# Designing a minibinder against a DUF2116 family Zn-ribbon protein

The target is a DUF2116 family Zn-ribbon domain-containing protein from Flavobacteriia.

Target sequence: MNEMKKNQTFCLQCGLPLVGRADKKYCDDGCRNAYHNARMMDANRICRPYHRSLKQNYGLLAEHLHSGQDVVHKDELLLAGFDPKFTTCMELLHDGTMCYGLYDLEYFEQNGRYIKVRKAQLPSPPRWGR

Starting binder: MKNKKFLKRKLRRMIKNMDKLAVEGVMKASTIYDIVERVLEKSKFRDDLAKSYEKKVKEFKKENGGELSQEDKIKLLKEALKEVLKELDEE

Backbone model:
């Protein structure tokens, strides 16, 4: 076996010495896939509770809208599991009202104690993406 | 009763979340009771809730001889509301 002492590189996944081209990063496809899968799993682990909360909030508002109850008391939503920290956007309107977005829904406070829910207007660009 | 399925899901969610909101100090038990009562206001189950809860409070005080903590109130409210849910399922 040749000694590969100069410019030795190591597998990013397992740490073993690499043999071959200077730009090689992994022993084989197995190490490459494991490295990328571990990064994907870490990102998903971090994001999962945020996605869960956003989806829960959306489902609560959509369900109320579908039932014809598009105005609902804030405390009722909180008790049902709504978490106001999780929205997809927010925008201060000209009249001073804060409008919140949850995907294709919008909601805003009405009369200090109630939340009004409606479908976001389409096909207009998303306001939260500015 | 309209949207009976929707009402049952809402009440189940409220039972699930009561402990968290009370423990975190977000809502007092009396506030939670008022919300649940409002949700039931257009149904016969409002009176059923009141009767069940009052009975449970009386029995608790009789057995334990003391004042109810916030946690005690939430526990009894959950029990009363579960009985109301059982009635809803039977209709």

All structures and effects here come from comparing computed models, not from measurement.

## The binder's first helix

The first candidate changes N to I at position 3 and F to E at position 6, and the calculation disfavors it. The binder's N3 only grazes the target, but its F6 rests against target E63, H64 and S67. Neither replacement holds a contact. Trading that ring for a carboxylate near E63 is the likelier cost.

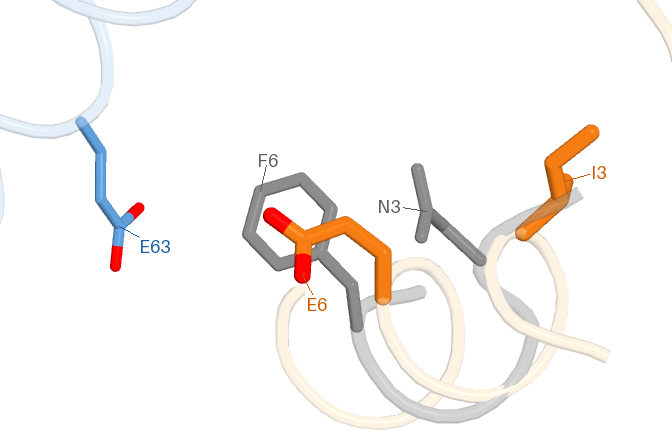
Substitutions at binder positions 3 and 6 near target E63, with the old binder overlaid on the new pose, old side chains gray, new ones orange and target residues blue. The close-ups each come from a single predicted structure, whose polar contacts are dashed; the text counts only contacts that most of the models share.

With R to T at position 13 and N to S at position 17, the binder is predicted to bind more weakly. Its R13 lies against target L60 and A80 and forms a salt bridge with E63, a reach threonine lacks. Serine keeps N17's hydrogen bond to the target backbone at L79 but loses the one at A80.

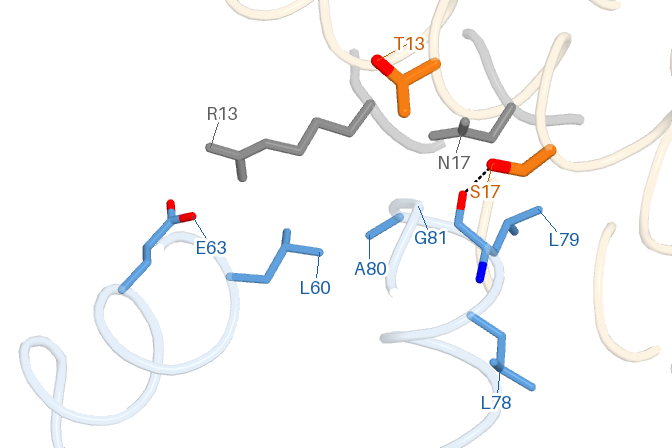
R to T at position 13 and N to S at position 17, with target L60, E63, L79 and A80.

## Around target L79 and the binder's second helix

Changing L to H at position 21 leaves the prediction essentially unchanged. Histidine sits against target L79 as leucine does, so this spot on the first helix seems to tolerate some polarity.

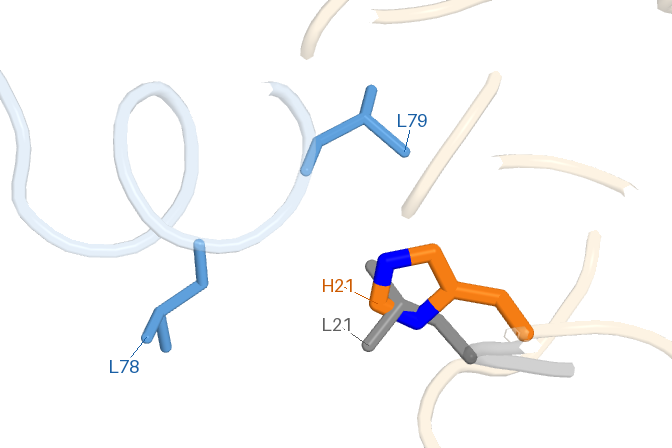
L to H at position 21, beside target L78 and L79.

L to V at position 21 is favored by the calculation and becomes the baseline. Valine also packs against target L79, while the binder's R9 settles against E63 and its N17 loses the backbone hydrogen bond to L79. A compact, branched side chain may fit better, but the contacts do not really explain the gain.

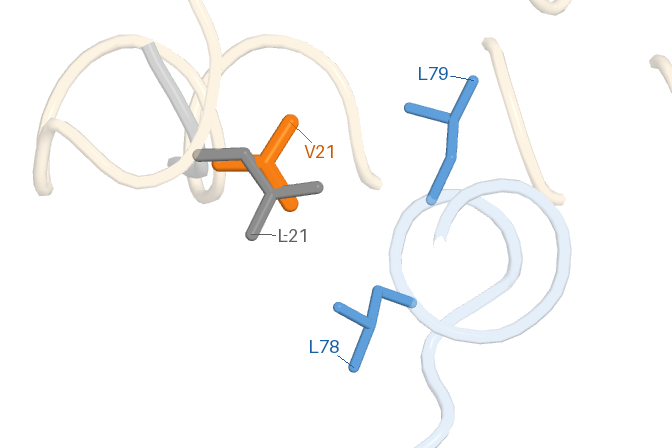
L to V at position 21, beside target L78 and L79.

The next candidate, E to V at position 37, makes no appreciable difference. Neither residue engages the target from this position on the second helix, although neighboring R38 picks up target H73.

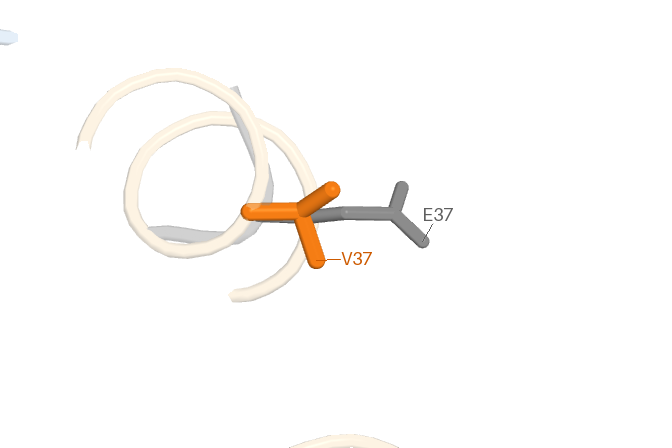
E to V at position 37, with no target residue close enough to draw.

Weaker binding is predicted for F to H at position 6 with I to R at position 35. Histidine keeps none of F6's packing. Arginine gains a hydrogen bond to target H73 and still touches D75 and L79, but gives up I35's contact with E76. Either could be responsible, though both replacements of F6 have now disengaged it.

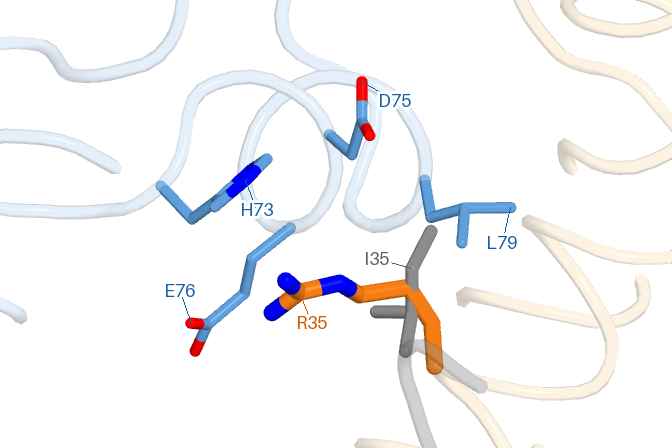
I to R at position 35, with target H73, D75, E76 and L79.

## The middle of the first helix and its neighbors

R to S at position 13 together with N to A at position 17 is strongly disfavored, and no reliable complex emerges. Serine is too short for R13's salt bridge to target E63, and alanine has no side-chain donor for the A80 backbone. Removing both polar anchors probably leaves this helix poorly located.

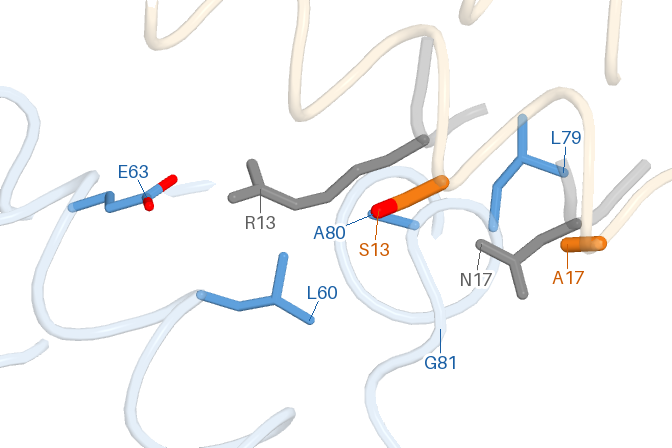
R to S at position 13 and N to A at position 17, with target L60, E63, L79 and A80.

The calculation also disfavors R to Q at position 13 with V to E at position 39. Glutamine merely brushes target L79 and A80 and loses the salt bridge. On the second helix, V39 packs against target E76, whereas glutamate makes no lasting contact and may be repelled.

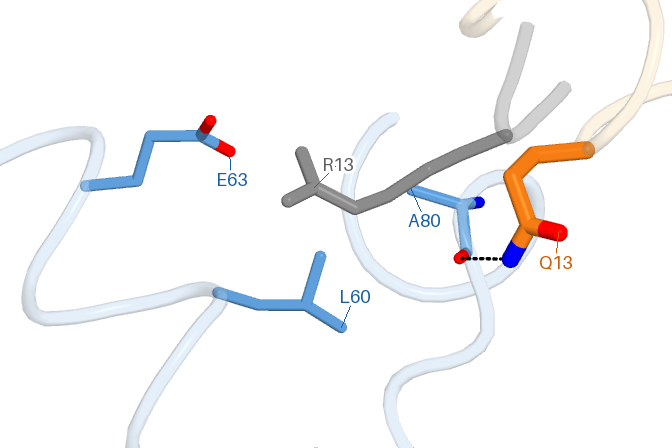
R to Q at position 13, with target L60, E63 and A80.

A candidate with K to R at position 10 and M to W at position 18 is predicted to bind more weakly. Arginine keeps K10's salt bridge to target E76 but exchanges the Q69 hydrogen bond for packing on H64. Tryptophan leans on L79, which methionine hardly reaches, while the binder's M27 and I32 lose L78 and L79 respectively. The large ring may crowd them out.

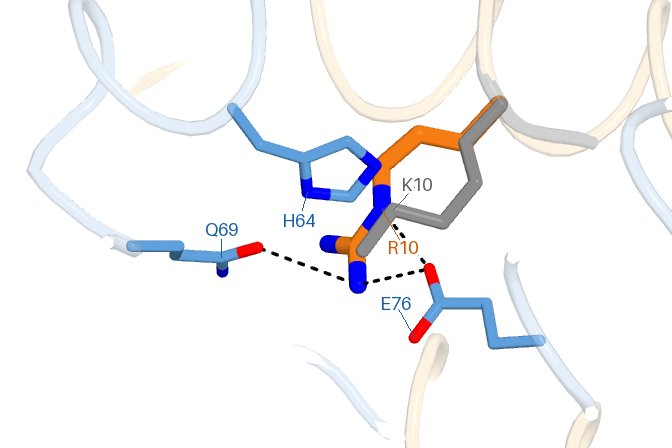
K to R at position 10, with target H64, Q69 and E76.

Combining N to T at position 3 with M to I at position 14 also weakens predicted binding. Position 3 stays clear of the target. The binder's M14 spans target E76 and L79, but isoleucine reaches only L79, and F6 loses packing as well. Position 14 may need the longer reach.

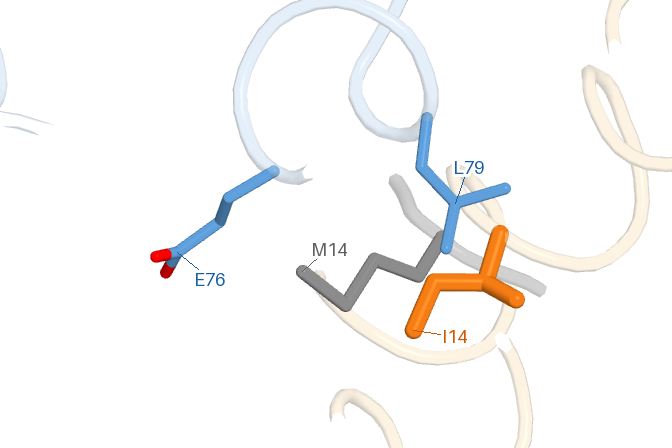
M to I at position 14, with target E76 and L79.

K to E at position 10 with V to A at position 21 is disfavored. The binder loses K10's bonds to target Q69 and E76 and places a negative charge near E63. Alanine still packs against L78 and L79, but the pose shifts and F6 loses contacts. Charge repulsion is a plausible cause.

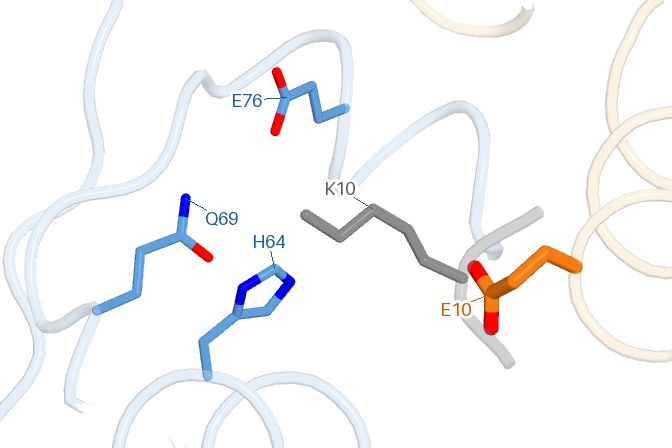
K to E at position 10, with target H64, Q69 and E76.

## Across both helices

V to M at position 21 and I to L at position 35 together come out level with the baseline. Methionine only skims target L78 and L79, while leucine reproduces isoleucine's packing on D75, E76 and L79. Preserving that contact may be enough, or small effects may cancel.

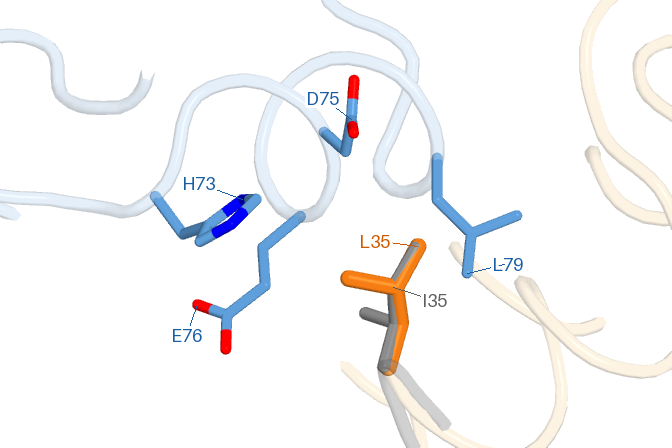
I to L at position 35, with target H73, D75, E76 and L79.

For N to D at position 3 with R to E at position 13, the prediction is weaker binding. Position 3 again makes no stable contact. Glutamate at 13 gives up the packing on target L60 and cannot pair with E63, so the charge reversal is the likely liability.

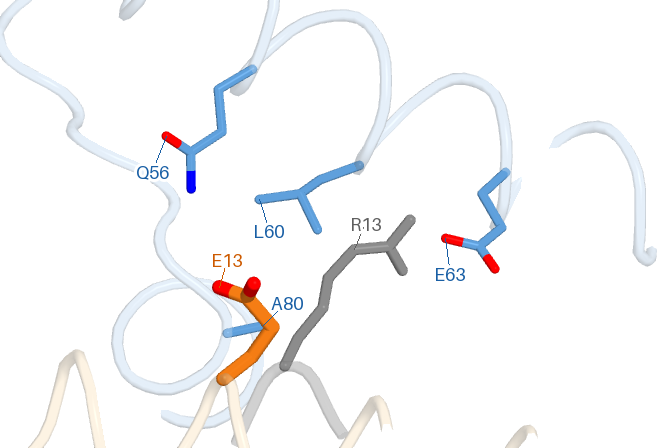
R to E at position 13, with target Q56, L60, E63 and A80.

I to T at position 35 with K to R at position 42 is predicted to bind more tightly, and both are carried forward. Threonine keeps the packing on target D75, E76 and L79, and the binder's R38 gains H73 while its M27 loses L78. Loop position 42 stays off the target. A small, partly polar residue may suit the acidic edge of L79, but neither substitution is tested alone.

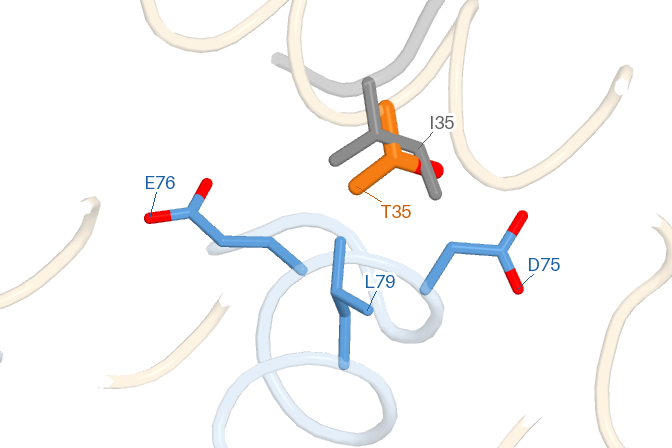
I to T at position 35, with target D75, E76 and L79.

Pairing R to E at position 13 with I to F at position 32 is heavily disfavored, and the model finds no dependable pose. In the baseline, R13 pairs with target E63 and I32 packs against L79. The earlier candidate with glutamate at 13 suffered less, which hints that phenylalanine fits badly, though the baselines differ.

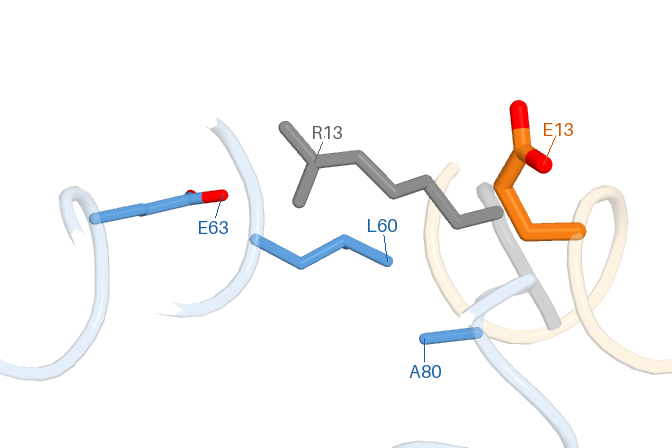
R to E at position 13, with target L60, E63 and A80.

Much weaker binding is predicted for V to M at position 26 with I to E at position 32, again without a trustworthy pose. The baseline's loop residue V26 touches target L78, and its I32 covers L79. Burying a carboxylate against leucine should be costly, although methionine may contribute too.

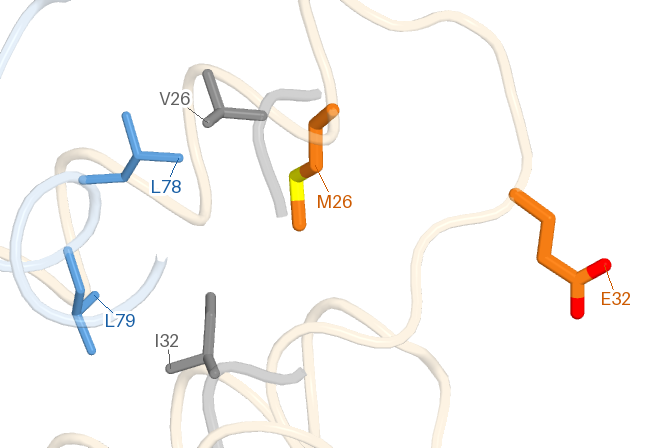
V to M at position 26 and I to E at position 32, overlaid on the earlier design's pose beside target L78 and L79.

The calculation favors K to L at position 10 with M to F at position 14, and this candidate becomes the baseline. Leucine gives up lysine's Q69 hydrogen bond and E76 salt bridge and simply packs against target E76. Phenylalanine keeps methionine's contacts with E76 and L79 and adds A80. Broader nonpolar packing may outweigh the lost bonds, but the credit cannot be divided.

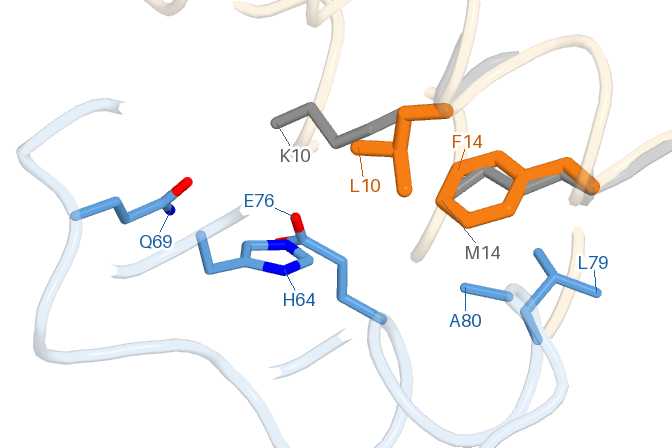
K to L at position 10 and M to F at position 14, with target Q69, E76, L79 and A80.

## The whole interface

That last candidate is the best overall, with a confidently modelled interface and much tighter predicted binding than the start. It carries L10, F14, V21, T35 and R42. In its model, the binder's K2 bonds to target Q69 and E76, the partners K10 once held.

Final binder: MKNKKFLKRLLRRFIKNMDKVAVEGVMKASTIYDTVERVLERSKFRDDLAKSYEKKVKEFKKENGGELSQEDKIKLLKEALKEVLKELDEE

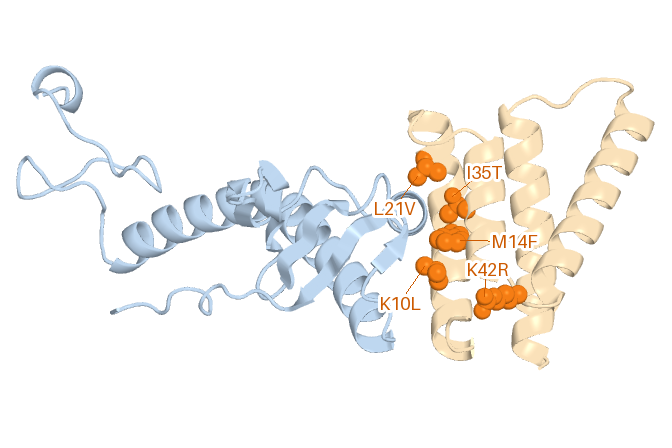
The final complex, with the target pale blue, the binder pale orange and side chains that differ from the start as orange spheres.

The predictions favor surrounding target L79 with well-fitted, mostly nonpolar binder side chains: phenylalanine at 14, valine at 21, methionine at 27, isoleucine at 32 and threonine at 35. Binder L10 and V39 add packing against target E76, where a salt bridge from position 10 proves dispensable.

Along the first helix, they favor keeping F6 against target E63, H64 and S67, R9 and R13 paired with E63, and N17 bonded to the A80 backbone. Every candidate that replaces R13 fares worse, although each carries a second substitution.

With that same caveat, the calculations argue against acidic residues at binder positions 6, 10, 13 and 39, which face target glutamates, against charge or an aromatic ring at 32, and against tryptophan at 18. Positions 3 and 37 make little or no contact and appear to offer little.